The target is barstar (barnase inhibitor) from Sharpea, possibly just one domain of it: MMNTYYLDLTSCKEKQDLYKLFEALPAEVHPDNLDALYDMLTSITQETKLIINNYEGYQACYPEYFNVFIELCKDAQNNNNLLDIHFLQ

The starting binder is a nanobody, numbered sequentially along its chain: QVQLVESGGGLVQAEGSLRLSCLVSGDVDGLHFMGWYRQAPGKQREFVARITSRGNTNYADSVRGRFTISKDNSKKTLYLQMGSLQPEDTAVYYCRLLSDAIYWGQGTQVTVSS

The predicted pose of the binder on its target:
Amino acid sequence: MMNTYYLDLTSCKEKQDLYKLFEALPAEVHPDNLDALYDMLTSITQETKLIINNYEGYQACYPEYFNVFIELCKDAQNNNNLLDIHFLQ
Amino acid sequence: QVQLVESGGGLVQAEGSLRLSCLVSGDVDGLHFMGWYRQAPGKQREFVARITSRGNTNYADSVRGRFTISKDNSKKTLYLQMGSLQPEDTAVYYCRLLSDAIYWGQGTQVTVSS
Repeated sequence: MMNTYYLDLTSCKEKQDLYKLFEALPAEVHPDNLDALYDMLTSITQETKLIINNYEGYQACYPEYFNVFIELCKDAQNNNNLLDIHFLQ
Repeated sequence: QVQLVESGGGLVQAEGSLRLSCLVSGDVDGLHFMGWYRQAPGKQREFVARITSRGNTNYADSVRGRFTISKDNSKKTLYLQMGSLQPEDTAVYYCRLLSDAIYWGQGTQVTVSS
């Protein structure tokens, strides 16, 4: 059984608001930095699909940090085969 | 300006050892993820090893047990200790830093002769 979460970047106005996306997940700890986010993503034990949408505004404001976020998501998927992350406009 | 400069590459015989260094210079908002990647002629760049700011490490299956990644935060330097080197380890080795942006070094050549 795969759990699907839609993570909407529309409300993210500051660089650090990226981490608020993950409040929607049933996690014990909500990340506020790259290390914490990686730890949370690689600790997921149920098949999980994350759909990150409406990111155009955030990407325009923080293109370099958004690229870091994408790379982190790739790294996390490579270390957790239960995790599937998609970027959808 | 952030720069990553690799060093320590060279020619080594099979079963030999090398230690790569990656010096981070410039003004960065902390060191988050650092890692080593490599690219052999005619192949895609591939992951070798990764270390987090907390010191957690991850390795590609092909190097696990032979390579050790480490860093010295006071020297702003990432290391890769490579042991039991084989000809298939021949590649250009790149350092990567994830921080406020993605930073890459220019690479250092490692050549393992049979």

Every structure here is computed, and every verdict on binding is a prediction from a modeled interface, not a measurement.

Is the Phe33Trp candidate, changed in CDR1, predicted to bind worse than the starting design?

Result: Yes, far worse, so the start remains the running best. Phe33 rests against target Leu34, Tyr38 and Leu72. Tryptophan hydrogen-bonds to target Asp35 but leaves both leucines, and binder Arg96 loses its salt bridge to target Asp75. The larger ring probably fits this hydrophobic patch poorly.

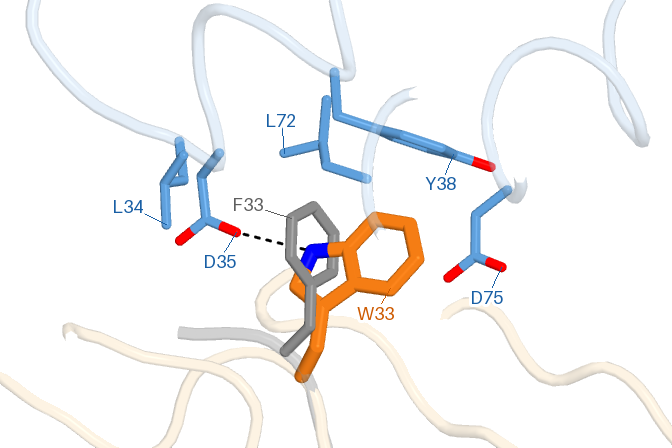
Phe33Trp near target Leu34, Tyr38 and Leu72, with the old side chain gray, the new one orange and target residues blue. Throughout, dashed lines are the polar contacts of just the one model drawn; only those that persist from model to model count as bonds in the text.

How does Asn56Arg, in CDR2, alter the predicted interaction?

Result: It enhances it, and this candidate becomes the running best. Asn56 only grazes target Asp39. Arginine, longer and positively charged, forms a salt bridge with that aspartate and a hydrogen bond to target Thr42, which likely explains the gain.

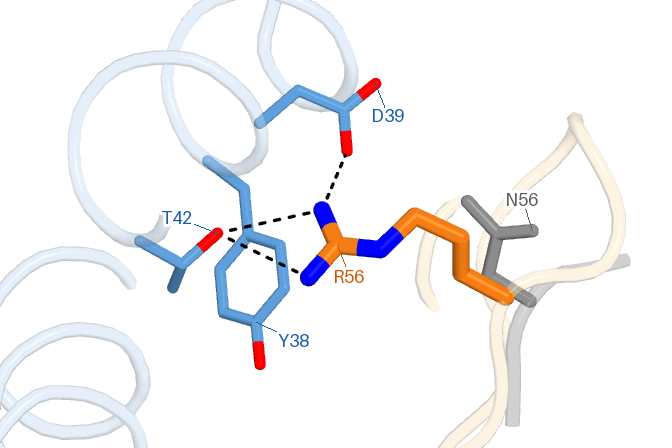
Asn56Arg with target Tyr38, Asp39 and Thr42.

Is there a predicted binding penalty from Arg50Gln and Arg56Lys in CDR2, plus Ser99Arg in CDR3?

Result: Yes, so all three are dropped. Neutral Gln50 hydrogen-bonds to target Tyr38 but gives up arginine's salt bridge to target Asp75. Lys56 still pairs with target Asp39 but loses Thr42, while position 99 stays peripheral. The missing charge pair is a plausible cause, though no change is isolated.

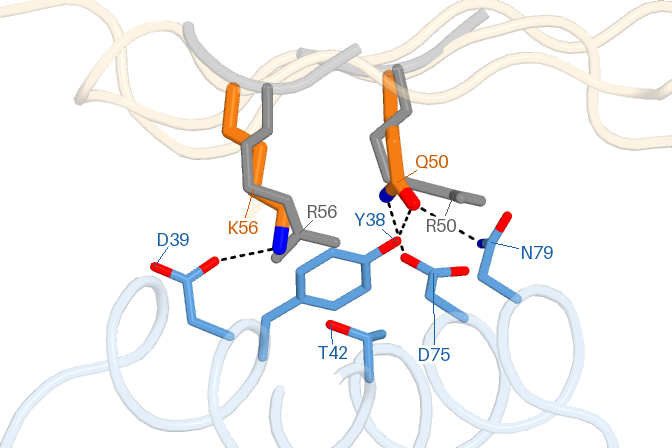
Arg50Gln and Arg56Lys with target Tyr38, Asp39, Thr42 and Asp75.

Does Ser53Tyr, in CDR2, make predicted binding worse than in the running best?

Result: No, it is about equivalent, and serine stays. Ser53 hydrogen-bonds to target Asp35 through both side chain and backbone. Tyrosine keeps only the backbone bond, suggesting that the serine hydroxyl is dispensable.

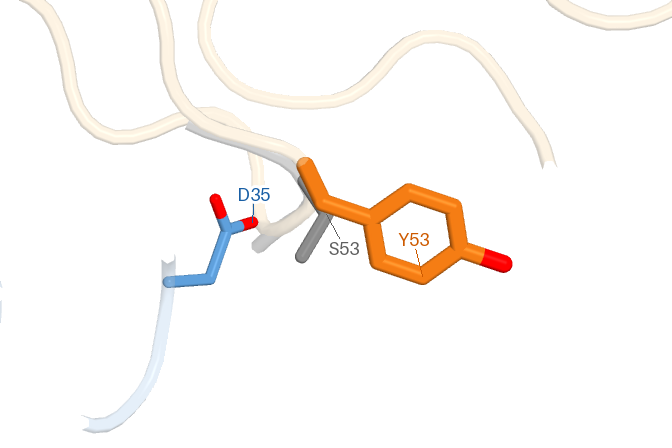
Ser53Tyr with target Asp35.

What does Ile102Trp, in CDR3, do to the modeled interaction?

Result: It greatly diminishes it, and isoleucine stays. Ile102 lies against Asn67, Val68 and Glu71 on a target helix. With tryptophan, the binder cannot be placed reliably, so the new contacts are unknown. The ring may be too bulky for this spot.

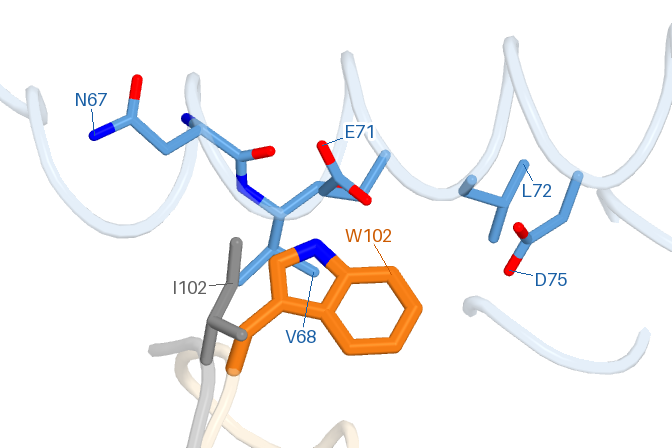
Ile102Trp laid onto the earlier design's pose, with target Asn67, Val68 and Glu71.

Any expected binding penalty from Arg50His and Asn58Phe in CDR2, with Leu98Ile in CDR3?

Result: Yes, a large one, and none is kept. His50 still touches target Asp75 but lacks the salt bridge. Phe58 contacts target Tyr38 and Asn79 without asparagine's hydrogen bonds to them. Ile98 loses leucine's packing on target Glu71, and binder Arg96 loses its salt bridge there. New contacts elsewhere apparently cannot offset these combined losses.

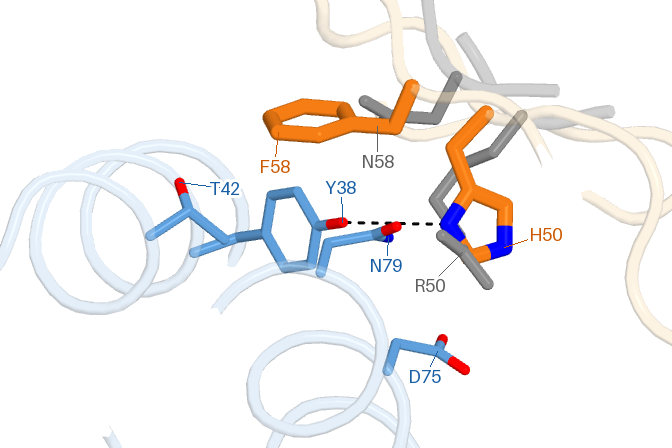
Arg50His and Asn58Phe with target Tyr38, Thr42, Asp75 and Asn79.

Is the candidate with Arg56Asn in CDR2 and Ala101Gly in CDR3 a weaker predicted binder than the running best?

Result: Yes, much weaker, so it is set aside. Restoring Asn56 removes the bonds to target Asp39 and Thr42, undoing the earlier gain. Glycine loses alanine's contact with target Glu64 and may also loosen the loop, adding to the cost.

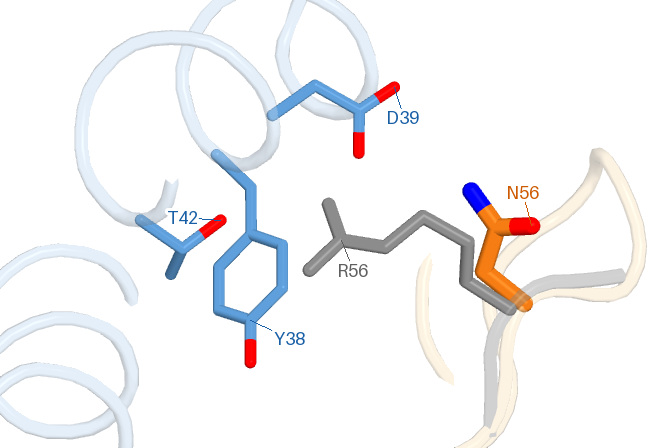
Arg56Asn with target Tyr38, Asp39 and Thr42.

How do Asn58His in CDR2 and Asp100Leu in CDR3 affect the predicted interaction?

Result: They diminish it sharply, and both are dropped. His58 sits against target Tyr38 and Asn79 but makes neither of asparagine's hydrogen bonds. Position 100 hardly meets the target with either residue. The lost bonds may matter, but an effect of leucine on the loop cannot be excluded.

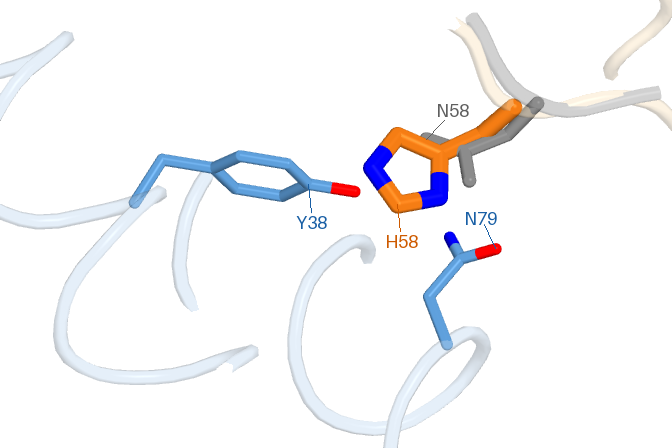
Asn58His with target Tyr38 and Asn79.

Does Thr52Val, in CDR2, carry a predicted binding penalty?

Result: No clear penalty, and no bonus either, so threonine stays. Valine has a similar shape without the hydroxyl, and both pack against target Tyr38, suggesting that shape is enough here. Binder Asn58 loses its hydrogen bond to target Asn79 at no evident cost.

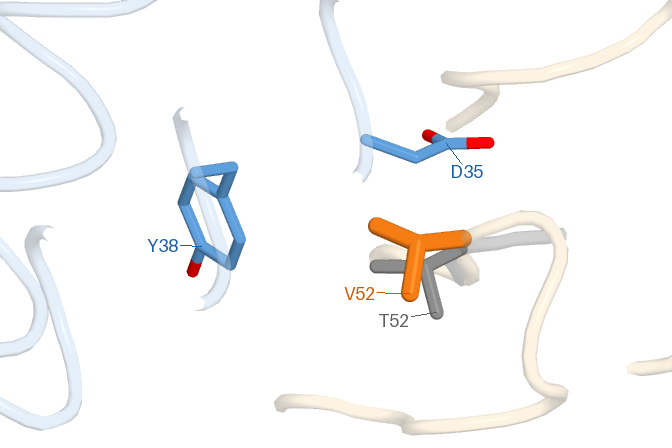
Thr52Val with target Asp35 and Tyr38.

Is predicted binding worse with Asn58Arg in CDR2 and Leu98Tyr and Asp100Glu in CDR3?

Result: Yes, far worse, and the running best stands. Larger residues replace Asn58, which bonds to target Tyr38 and Asn79, Leu98, which rests on target Glu71, and the peripheral Asp100. Crowding is possible, but no dependable pose emerges to show what goes wrong.

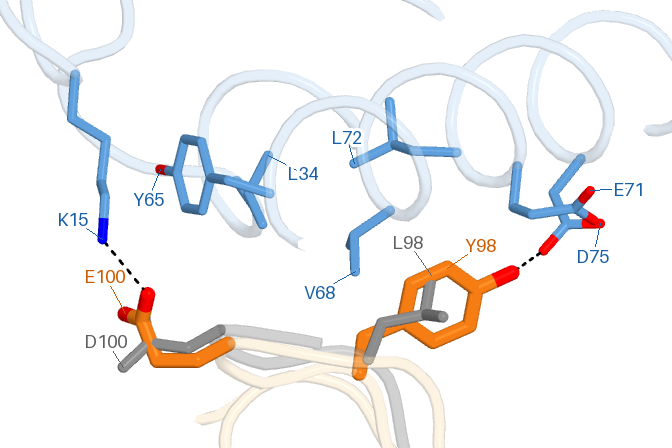
Leu98Tyr and Asp100Glu with target Lys15, Tyr65, Val68 and Glu71.

How does Asn58Lys, in CDR2, shift the modeled interaction?

Result: It diminishes it, so asparagine stays. Lysine reaches the backbone of target Asn78 but abandons the hydrogen bonds to target Tyr38 and Asn79. Binder Phe33, Arg50 and Ser53 also lose contacts. A short polar side chain seems better matched to this site.

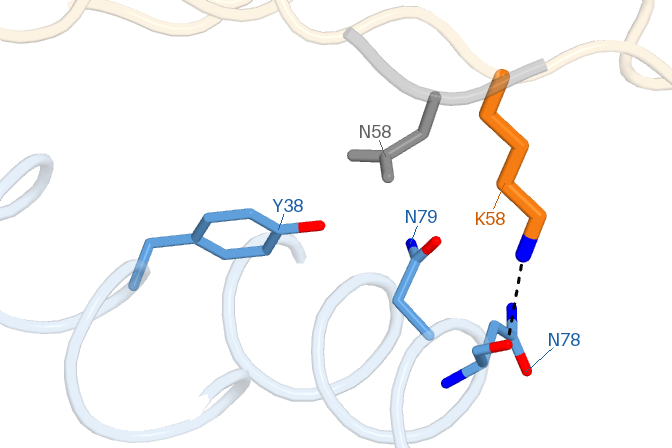
Asn58Lys with target Tyr38, Asn78 and Asn79.

Any predicted binding penalty from Arg96Asn and Asp100Val, both in CDR3?

Result: Yes, a heavy one, and neither is kept. Arg96 forms salt bridges with target Glu71 and Asp75, which short, neutral asparagine cannot replace. The candidate has no trustworthy pose. Arginine's removal is a natural suspect, but every candidate that replaces the peripheral Asp100 also fares badly, so the blame is uncertain.

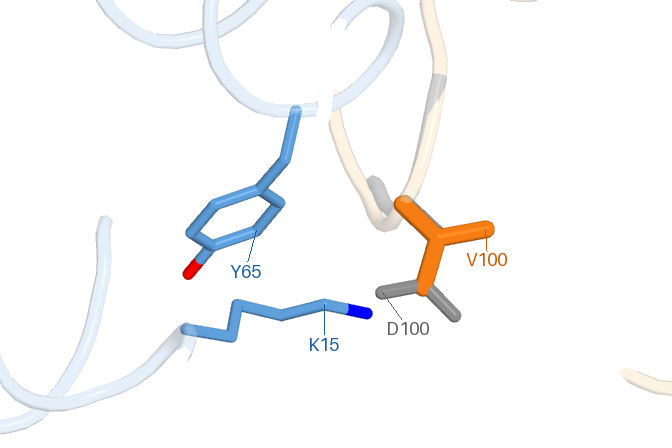
Asp100Val with target Lys15 and Tyr65.

Is the candidate with Leu31Ser and Phe33Leu in CDR1 and Asn58Asp in CDR2 predicted to bind worse than the running best?

Result: No, it is better, and all three changes join Arg56 in the new running best. Leu31 makes no lasting contact, whereas serine touches target Asn33 and Asp35 and hydrogen-bonds to the backbone of target Leu34. Phe33, which in the previous best lies against target Tyr38 and Asp75, gives way to a leucine packed against target Leu34 and Tyr38. Asp58, close to asparagine in shape, preserves the bonds to target Tyr38 and Asn79. Smaller CDR1 residues may seat the loop better, but the credit cannot be divided.

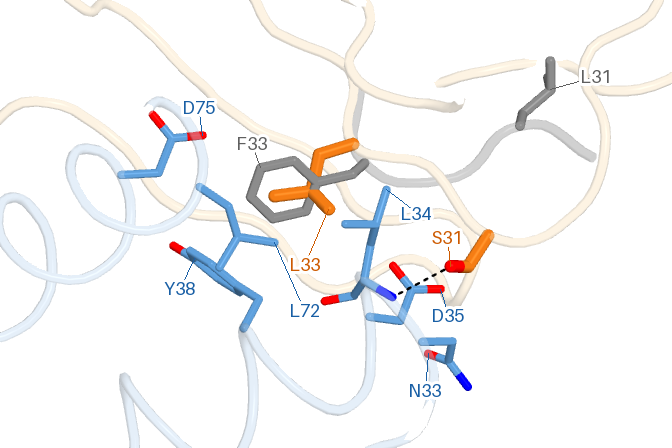
Phe33Leu and Leu31Ser with target Asn33, Leu34, Asp35 and Tyr38.

What does Ile102Ser, in CDR3, do to the predicted interaction?

Result: It greatly diminishes it, and isoleucine stays. Serine only brushes target Val68 and Glu71 and loses Asn67. Binder Ser31 and Leu33 also lose contacts with target Leu34. Since both serine and tryptophan do badly, this position seems to need a medium-sized hydrophobic side chain.

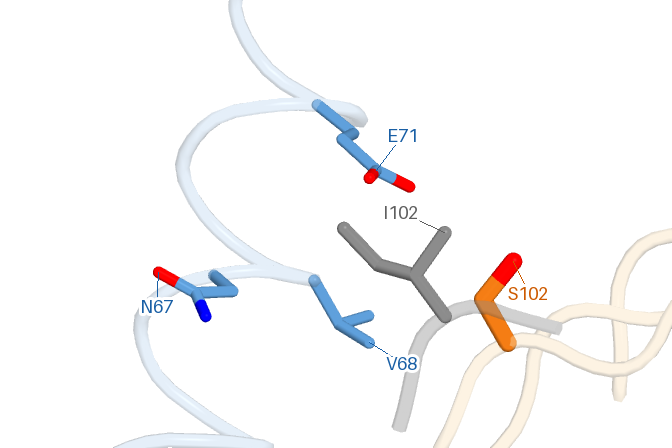
Ile102Ser with target Asn67, Val68 and Glu71.

Is a binding penalty expected from Leu33Tyr, in CDR1?

Result: Yes, so leucine stays. Tyrosine packs on target Leu72 and Asp75 and hydrogen-bonds to the latter, but leaves target Leu34 and Tyr38. As with tryptophan, a new hydrogen bond apparently fails to repay the displaced packing.

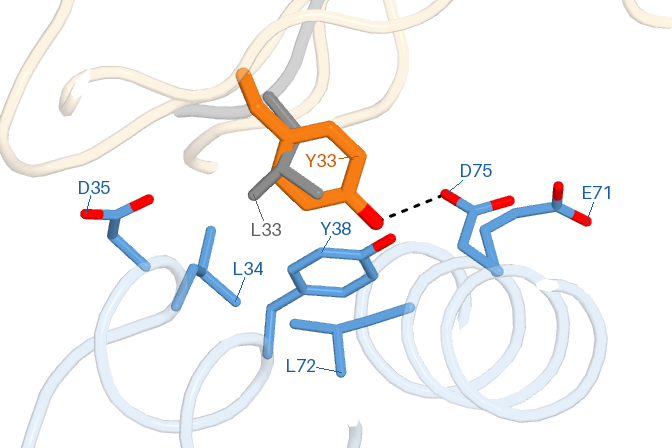
Leu33Tyr with target Leu34, Tyr38, Leu72 and Asp75.

Do His32Tyr in CDR1 and Ser99Leu in CDR3 make predicted binding worse?

Result: No, they make it better, giving a new running best. Before and after, both positions only skim the target near its Leu34, so their own contacts do not explain the gain. The effect may be indirect: binder Thr52 and Arg54 gain hydrogen bonds to target Asp35, and Arg54 adds a salt bridge to it, although binder Ser31 and Ser53 each lose a contact there.

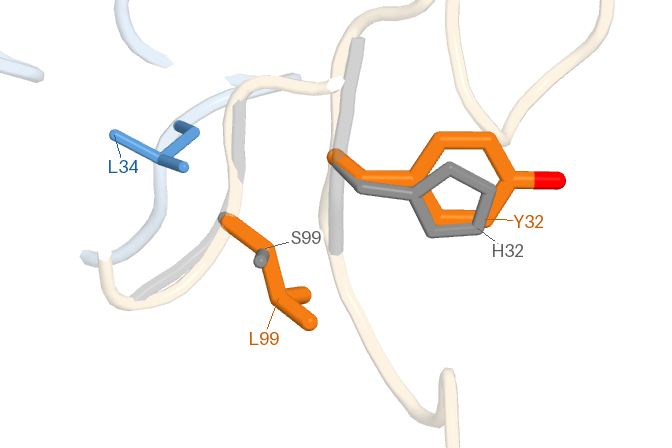
Ser99Leu and His32Tyr with target Leu34.

How do Arg56Lys in CDR2 and Ala101Thr in CDR3 alter the predicted interaction?

Result: They diminish it, and neither is kept. Lys56 retains the salt bridge to target Asp39 and adds a hydrogen bond to target Thr42, while Thr101 touches target Glu64 as alanine does. These contacts do not account for the decline. Losses elsewhere may contribute, between binder Leu33 and target Leu34 and between the binder's Arg54 backbone and target Asp35.

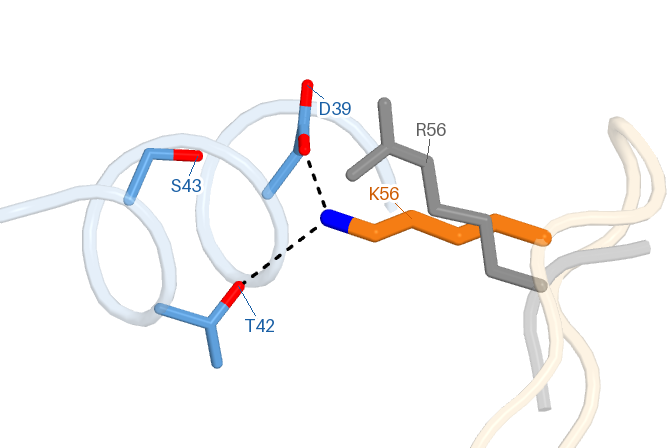
Arg56Lys with target Asp39, Thr42 and Ser43.

The best design overall carries Leu31Ser, His32Tyr, Phe33Leu, Asn56Arg, Asn58Asp and Ser99Leu. It has a confidently modeled interface and is predicted to bind far better than the start.

Its sequence is: QVQLVESGGGLVQAEGSLRLSCLVSGDVDGSYLMGWYRQAPGKQREFVARITSRGRTDYADSVRGRFTISKDNSKKTLYLQMGSLQPEDTAVYYCRLLLDAIYWGQGTQVTVSS

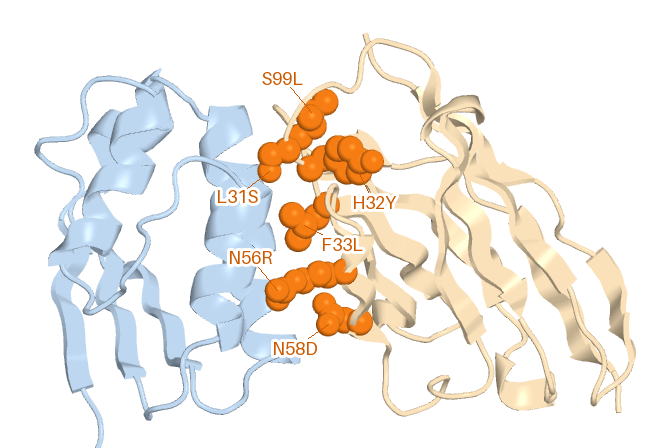
The final complex, with the target pale blue, the binder pale orange and side chains that differ from the start as orange spheres.

The predictions favor a binder that meets this acidic, mostly helical surface with arginines. Binder Arg50 pairs with target Asp75, Arg96 with Glu71 and Asp75, Arg54 with Asp35 and Asp39, and Arg56 with Asp39. Only Arg56 has its benefit shown by a single change, and both candidates with lysine there fare worse, though each carries other changes.

They also favor moderately sized hydrophobic residues: binder Leu33 against target Leu34 and Tyr38, Leu98 against target Glu71, and especially Ile102 against target Asn67, Val68 and Glu71. Short polar residues suit binder position 58, where asparagine or aspartate bonds to target Tyr38 and Asn79, and position 31, where serine reaches the target backbone. Binder positions 52 and 53 tolerate the substitutions tried, while Tyr32 and Leu99 help as a pair with little direct contact.

The predictions argue against tryptophan or tyrosine at binder position 33, a much larger or smaller residue at 102, and long or ring-shaped side chains at 58. Replacing Arg50, Arg96, Asp100 or Ala101 also looks risky, although that evidence comes only from combined changes.